Interviewer: The target is an archaeal prefoldin subunit beta, with this sequence: MAEIPKNLEQQLLQFQQVQSQAQAIVQQRLQLELQLRETERALEEMAKLDEKAEVYKSVGAYLIRSEKEVLTKELEEKKETLEVRIKTFKKQEEKYTEQLKSMKTDIEGQLKGFQPSAG

The starting design is a minibinder: SPARITIRIKYMISGDDDDDDEAVVIIEYPNGTQTLRFSSRRSARAFVRGYIEYLLARGIKVKVLLQVGGVVFQSNYDNPADAKRAARELRRQ

Here is the predicted structure of the unmutated complex.
């Protein structure tokens, strides 16, 4: 069995490392998107209530009474913050995707040069 | 006064699919709890509407806690006349 060139082995290890980093960023974005959906659901339910409805914030084991208008504003601010953070992670993911594509092309080029002669 | 039953509705928010959120309904009796699972928010709300009407007709007061993440929406229903209000409030989407 032919021995793999040392620089190709290092490129494969680097590819795996960047891929792992990219996966971590995707997982973080997915968690933020879950929080965003949760916030959007709360805003949907808030919009269905009349002006006098009772709403609470859950803090640990406690329910702390709040007012519809105040809590709506807080949830809208949280939504905007989450949208900005998600956009930032998506830009990071695009950079990793481009980097991984470039690294894959380089590795494939070296693999073609390494392949045994067909003939 | 008659016993009061607390019904907690929790949405199980999903970020993966276009599927509706699953929901858990927890009914808190003075002597225990009952947990029911539903494949959608709509089916959970429909069950709770029917159960509220059933309980109110029997003189049992109901407190509903809708939990969405860190926010809890409380509604109280104390007599059979409140059944129409409960139906209206739980039907909205």
């Amino acid at each position: 069995m032919a021995e793999i060139p040392k620089n190709l082995e290092q490129q494969l290890l680097q590819f795996q490392q960047v891929q792992s980093q990219a996966q971590a960023i995707v997982q973080q974005r997915l968690q933020l998107e879950l929080q965003l959906r949760e916030t959007e659901r709360a805003l949907e339910e808030m919009a269905k209530l009349d002006e006098k409805a009772e709403v609470y914030k859950s803090v640990g084991a406690y329910l702390i009474r709040s007012e519809k208008e105040v809590l709506t504003k807080e949830l809208e601010e949280k939504k905007e913050t989450l949208e900005v953070r998600i956009k930032t992670f998506k830009k990071q993911e695009e950079k990793y995707t481009e980097q991984l594509k470039s690294m894959k092309t380089d590795i494939e080029g070296q693999l073609k040069g390494f392949q045994p002669s067909a003939g | 006064s008659p016993a009061r039953i607390t019904i907690r509705i929790k949405y199980m928010i999903s970020g993966d699919d276009d599927d509706d959120d699953e929901a858990v309904v927890i009914i808190e009796y003075p002597n225990g709890t009952q947990t029911l699972r539903f494949s959608s928010r709509r089916s959970a709300r429909a069950f709770v509407r029917g159960y509220i009407e059933y309980l109110l007709a029997r003189g049992i007061k109901v407190k509903v806690l809708l939990q969405v993440g860190g926010v809890v929406f409380q509604s109280n229903y104390d007599n059979p006349a409140d059944a129409k209000r409960a139906a209206r409030e739980l039907r909205r989407q």

How does it sit?

Designer: Every structure and binding effect here is computed; none is measured. The binder's fifth strand pairs with a target strand, V72 and Q74 making backbone hydrogen bonds to the target's Y56 and E54. The binder's V68, V71 and F73 lie against the target's helical surface around A42. Further along that helix, the binder's I13 rests on L34, R37, E38 and R41, and its D21 forms salt bridges with both arginines.

Interviewer: How does V68M, in the fourth strand, affect recognition of the target?

Designer: Predicted recognition suffers. Methionine keeps valine's contacts with the target's R41 and A42 and reaches E45, while the binder's G69 gains a hydrogen bond to E38. But the binder's S14 loses its bond to R37, and its V71 leaves A42. The longer side chain probably unsettles its neighbours.

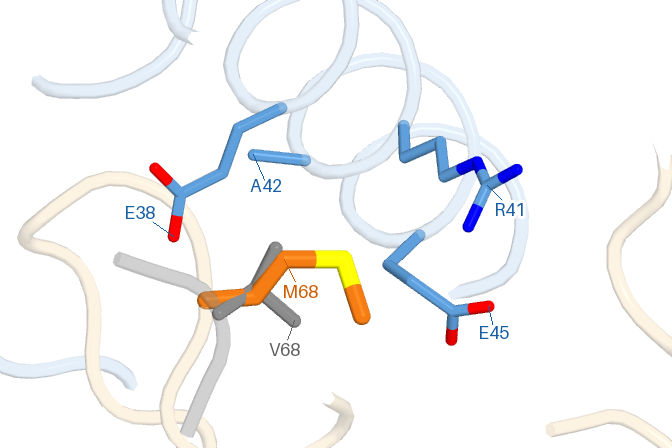
V68M beside the target's E38, R41, A42 and E45, with the old side chain gray, the new one orange and target residues blue. Each close-up shows one of several predicted models, with close polar atoms joined by dashes; a bond that most other predictions lack is treated as absent in the text.

Interviewer: How does S75N, in the fifth strand, stack up against the running best?

Designer: Roughly level in the predictions. Serine has no consistent partner, and asparagine touches the target's A53. That small contact seems to add little, so serine stays.

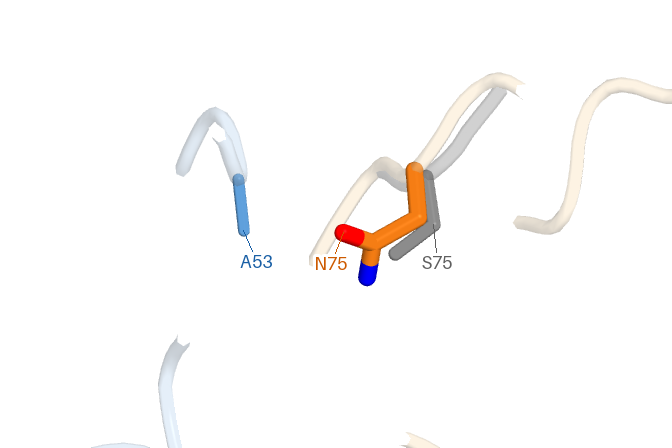
S75N with the target's A53.

Interviewer: Does F73I, on the same strand, make this a weaker binder?

Designer: No, it is predicted to be stronger, and becomes the running best. Phenylalanine touches the target's A42, E45, M46, L49 and V55, whereas isoleucine touches only E45 and L49. The contacts alone don't explain the gain. Isoleucine's branched side chain suits strands and may fit more comfortably.

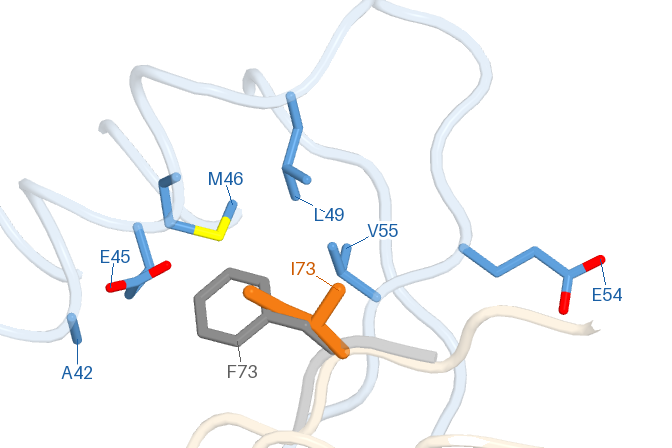
F73I among the target's A42, E45, M46, L49, E54 and V55.

Interviewer: Would the loop mutant D21I outcompete the running best?

Designer: No, it would be expected to lose. Aspartate forms a salt bridge with the target's R41, while isoleucine finds no lasting contact. The binder's V68 picks up the target's E45, but that apparently cannot replace the charge pair.

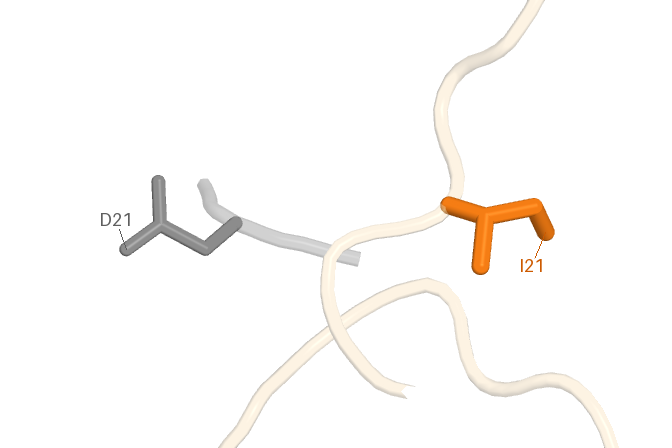
D21I, with the old binder laid onto the new pose and no target residue close enough to draw.

Interviewer: Should a mutant combining S14I, V71I and V72Y bind worse than the running best?

Designer: Yes, the prediction is worse. The loop's backbone hydrogen bond from position 14 to the target's R37 disappears. I71 adds the target's M46, and Y72 keeps valine's contacts with Y56 and L63. The binder's R85 and R88 also reach the target's K52 and D50. The lost bond may matter, but no change can be blamed individually.

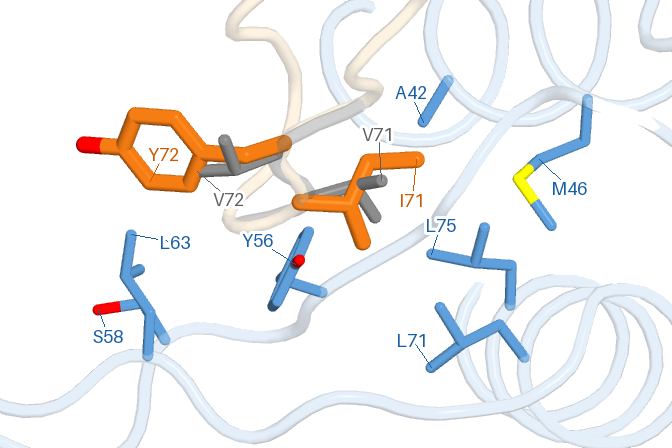
V71I and V72Y with the target's A42, M46, Y56, S58, L63, L71 and L75.

Interviewer: What does the loop change I13E do to recognition?

Designer: Predicted recognition suffers badly. Glutamate still touches the target's L34 and E38, and turns isoleucine's packing against R37 and R41 into salt bridges. Those side chains have hydrocarbon stems, though, and covering them with something nonpolar seems worth more. The new acid also sits near E38's negative charge.

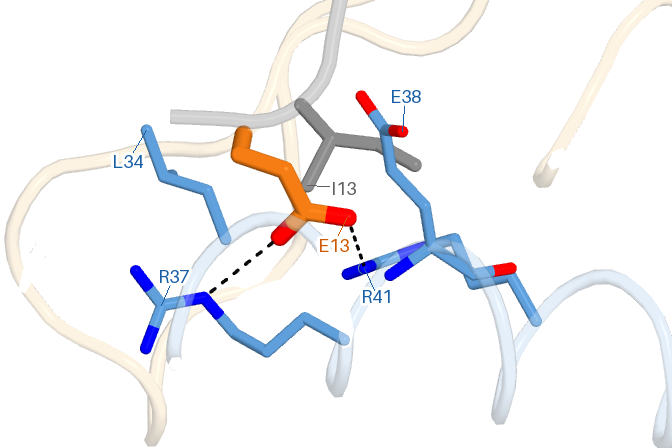
I13E with the target's L34, R37, E38 and R41.

Interviewer: How does D21Y compare with the running best?

Designer: It is predicted to fall behind. Tyrosine makes no stable contact, so the salt bridge to the target's R41 goes. The binder's Y11 now meets that arginine, but I13 lets go of it. As with isoleucine, removing the negative charge looks like the cost.

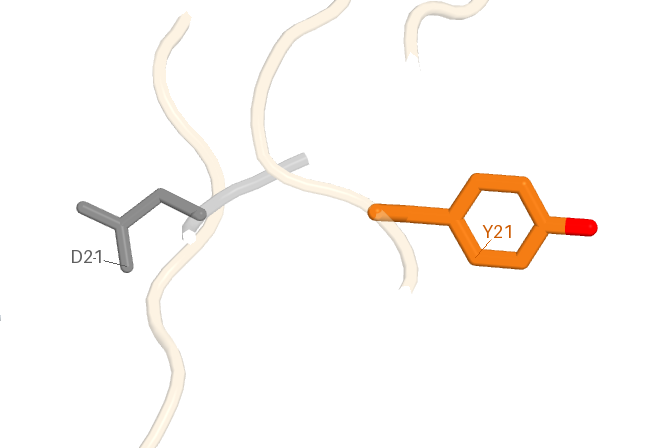
D21Y, with the old binder laid onto the new pose and no target residue near enough to show.

Interviewer: Do Y11F, I13V and S14P together weaken binding?

Designer: Yes, modelled binding is weaker. In the first strand, phenylalanine still lies against the target's E45 but lacks the hydroxyl for tyrosine's hydrogen bond to it. V13 no longer reaches the target's R41, while P14 preserves the backbone bond to R37. Either loss, or proline's stiffness, could contribute.

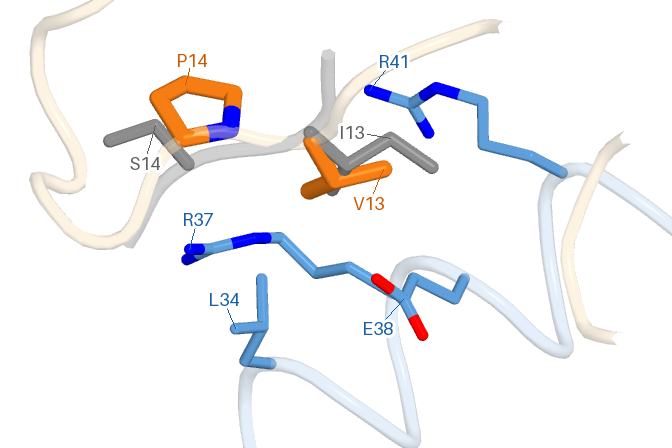
I13V and S14P with the target's L34, R37, E38 and R41.

Interviewer: Would a mutant with S14D, D21K and R41K outcompete the running best?

Designer: No, it is predicted to lose heavily, with no reliable placement on the target and so no new contacts to read. Beforehand, the binder's S14 bonds to R37, its D21 pairs with the target's R41, and its own R41, in the first helix, pairs with E44. Reversing the charge at 21 is a plausible culprit, but it isn't isolated.

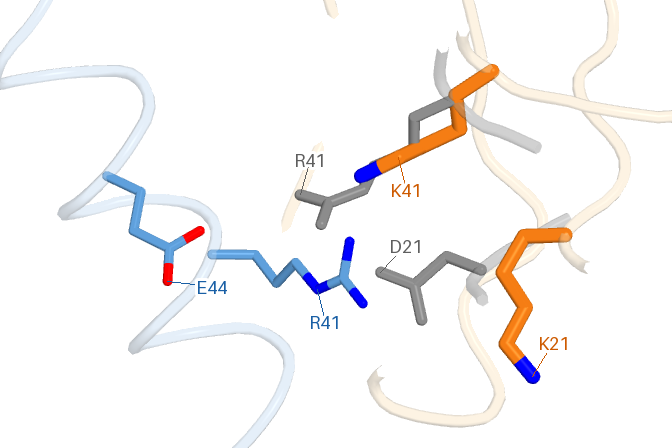
R41K and D21K with the target's R41 and E44.

Interviewer: Should V71M, in the fifth strand, bind worse?

Designer: Yes, it is computed to be worse than the running best. Valine nestles among the target's A42, L71 and L75. Methionine gains M46 but gives up L71. This nonpolar patch may prefer a compact, branched side chain to a long, flexible one.

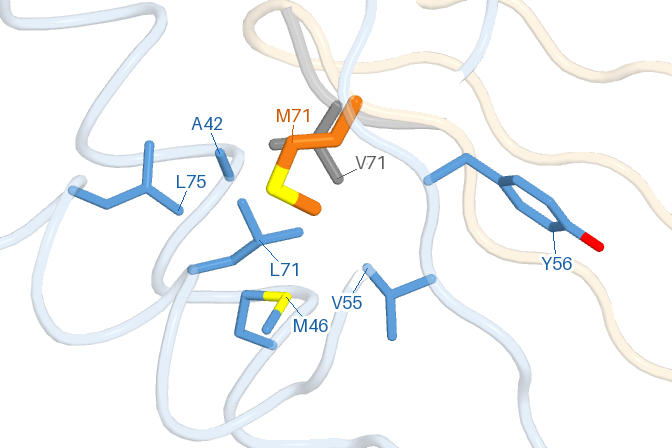
V71M among the target's A42, M46, V55, Y56, L71 and L75.

Interviewer: How do I13Y, R45K and V71I together affect recognition?

Designer: Predicted recognition is essentially the same, so the running best stays. Y13 covers the same target residues as isoleucine. K45, in the first helix, keeps the salt bridge to the target's E45 and remains near the like-charged K48. I71 trades the target's L75 for M46. The binder's D21 and R85 gain contacts with R37 and K52. The chemistry is largely conserved, though opposing effects could cancel.

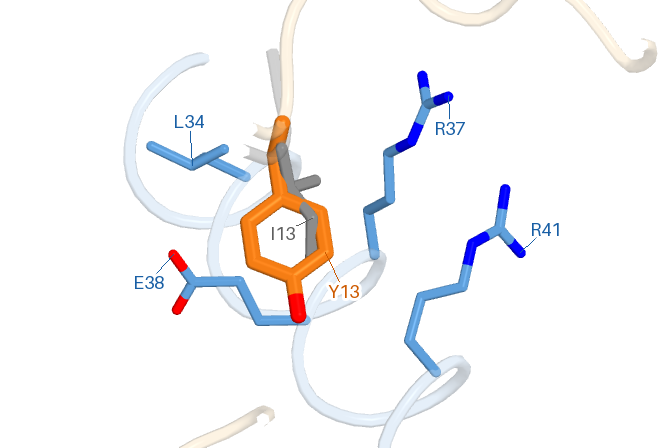
I13Y with the target's L34, R37, E38 and R41.

Interviewer: How does I13R stack up?

Designer: Behind the running best, by prediction. Arginine forms a salt bridge with the target's E38 but abandons L34, R37 and R41, and a new contact between the binder's I73 and the target's V55 doesn't rescue it. Both charges fare poorly at 13, suggesting that nonpolar coverage is what counts.

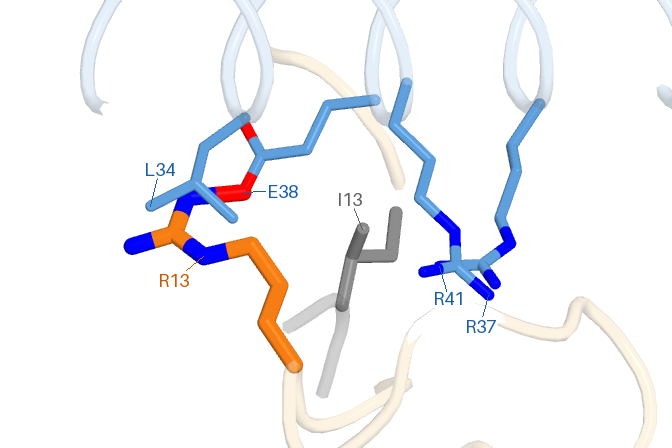
I13R with the target's L34, R37, E38 and R41.

Interviewer: Does the loop change G15L make a weaker binder?

Designer: No, a stronger one in the model, and it is carried forward. Glycine only grazes the target's L34 and R37. Leucine settles against L30, E33 and L34, and its backbone hydrogen-bonds to R37. Extending the nonpolar patch along the helix probably outweighs the binder's V72 losing touch with L63.

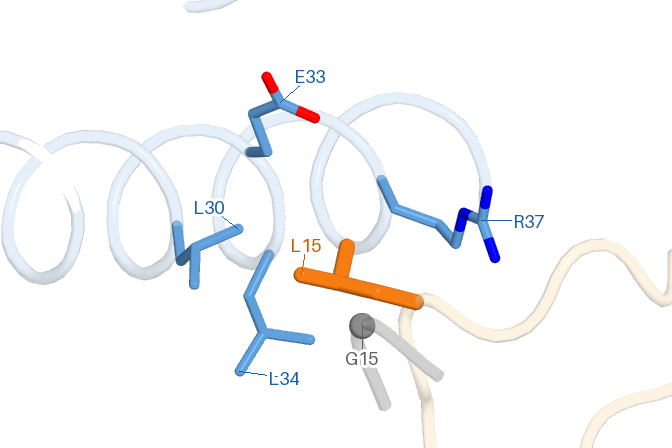
G15L with the target's L30, E33, L34 and R37.

Interviewer: Would A3E outcompete the running best?

Designer: Probably not; the predictions are evenly matched. Neither alanine nor glutamate engages the target from this loop near the start of the chain, so alanine stays.

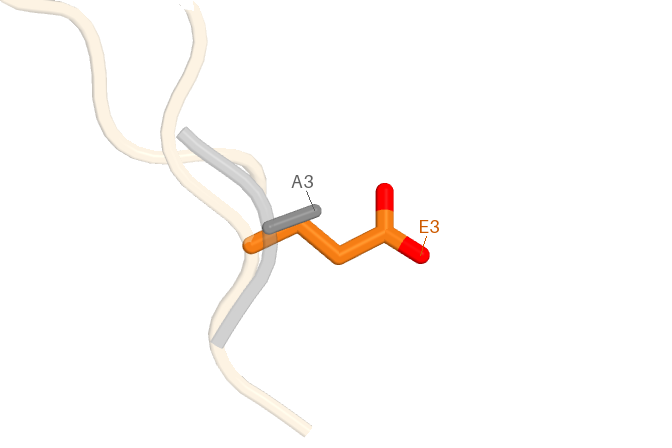
A3E, with no target residue close enough to draw.

Interviewer: Should I13V on its own bind worse?

Designer: No, it is expected to bind about the same. Valine loses the target's L34 but keeps R37, E38 and R41, apparently enough nonpolar cover. Isoleucine is retained.

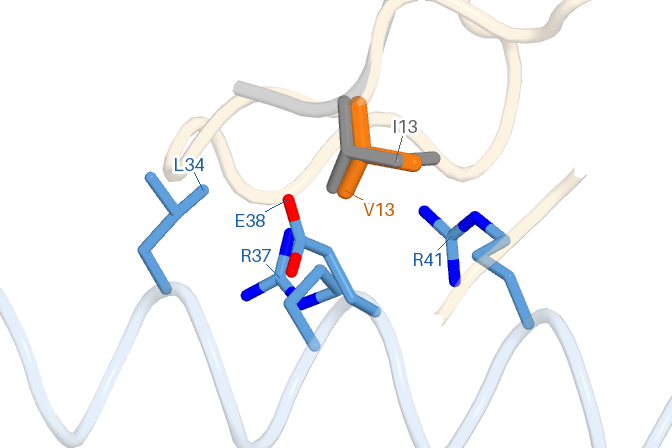
I13V with the target's L34, R37, E38 and R41.

Interviewer: What happens to recognition with D17P, S75N and E89W?

Designer: Predicted recognition improves, making this the running best. P17, like aspartate, only brushes the target's R37, and N75 firms up a faint contact with A53. In the second helix, W89 lies against the target's D50 without glutamate's repelling charge. The binder's V72 regains L63, and its R92 bonds to the backbone of L49. Relieving repulsion may help, as may stiffening the loop. S75N alone was neutral earlier, but the credit belongs to the combination.

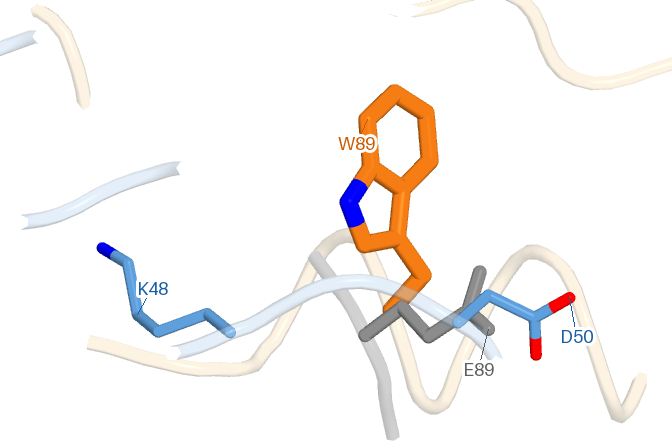
E89W with the target's K48 and D50.

Interviewer: How does I13V compare against this new running best?

Designer: Roughly level again in the predictions. Here valine touches the target's L34, R37, E38 and R41, just as isoleucine does, which fits a tolerance for the smaller nonpolar side chain. Isoleucine stays.

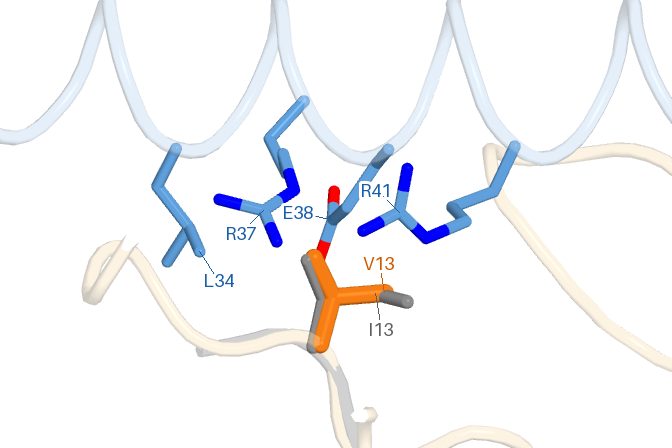
I13V beside the target's L34, R37, E38 and R41.

Interviewer: Does Q74A, in the fifth strand, weaken binding?

Designer: No, predicted binding is about unchanged, and glutamine stays. Alanine drops the side-chain hydrogen bond to the target's E54 but keeps the backbone pairing with it and the contact with Y56. The backbone seems to do the main work.

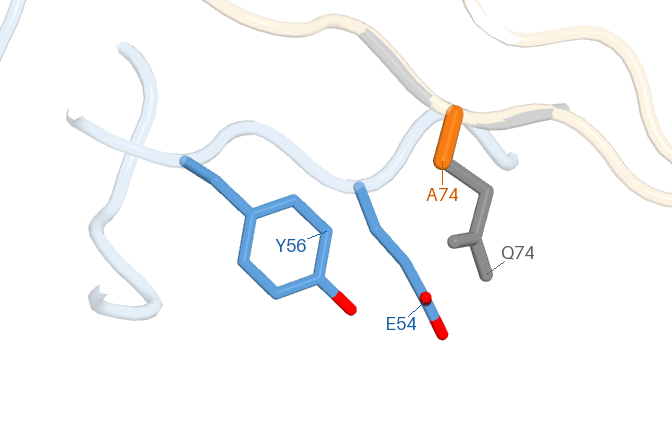
Q74A with the target's E54 and Y56.

Interviewer: Which design comes out best overall?

Designer: The one carrying G15L, D17P, F73I, S75N and E89W: SPARITIRIKYMISLDPDDDDEAVVIIEYPNGTQTLRFSSRRSARAFVRGYIEYLLARGIKVKVLLQVGGVVIQNNYDNPADAKRAARWLRRQ

It is predicted to bind far better than the starting design, with a confidently modelled interface.

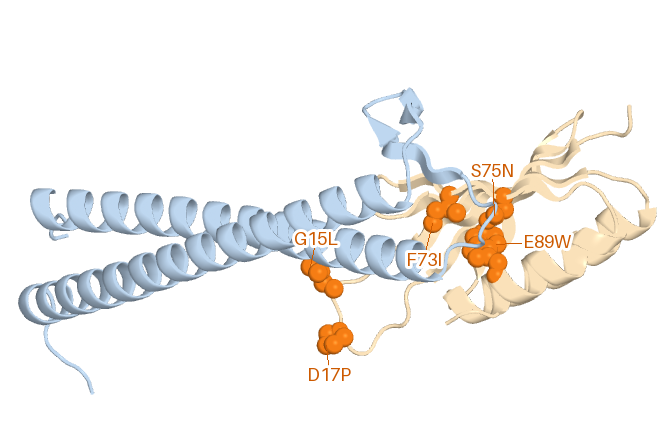
The whole final complex, with the target pale blue, the binder pale orange and side chains that differ from the start as orange spheres.

Interviewer: What does this target want from a binder?

Designer: The predictions favor backbone pairing from binder positions 70, 72 and 74 to the target's S58, Y56 and E54, backed by compact, branched side chains: valine at 68 and 71, isoleucine at 73. Along the target's helix, they favor isoleucine or valine at 13 and leucine at 15 to cover the surface around L34, with aspartate at 21 facing the target's R41.

The best design also pairs the binder's R41 with E44, its Y11 and R45 with E45, and its S14 backbone with R37, and sets an uncharged residue at 89 beside D50, though none of these is tested alone.

The predictions argue against methionine at 68 or 71, either charge at 13, and giving up the acid at 21. An extra contact or salt bridge is not enough if it displaces a good nonpolar fit.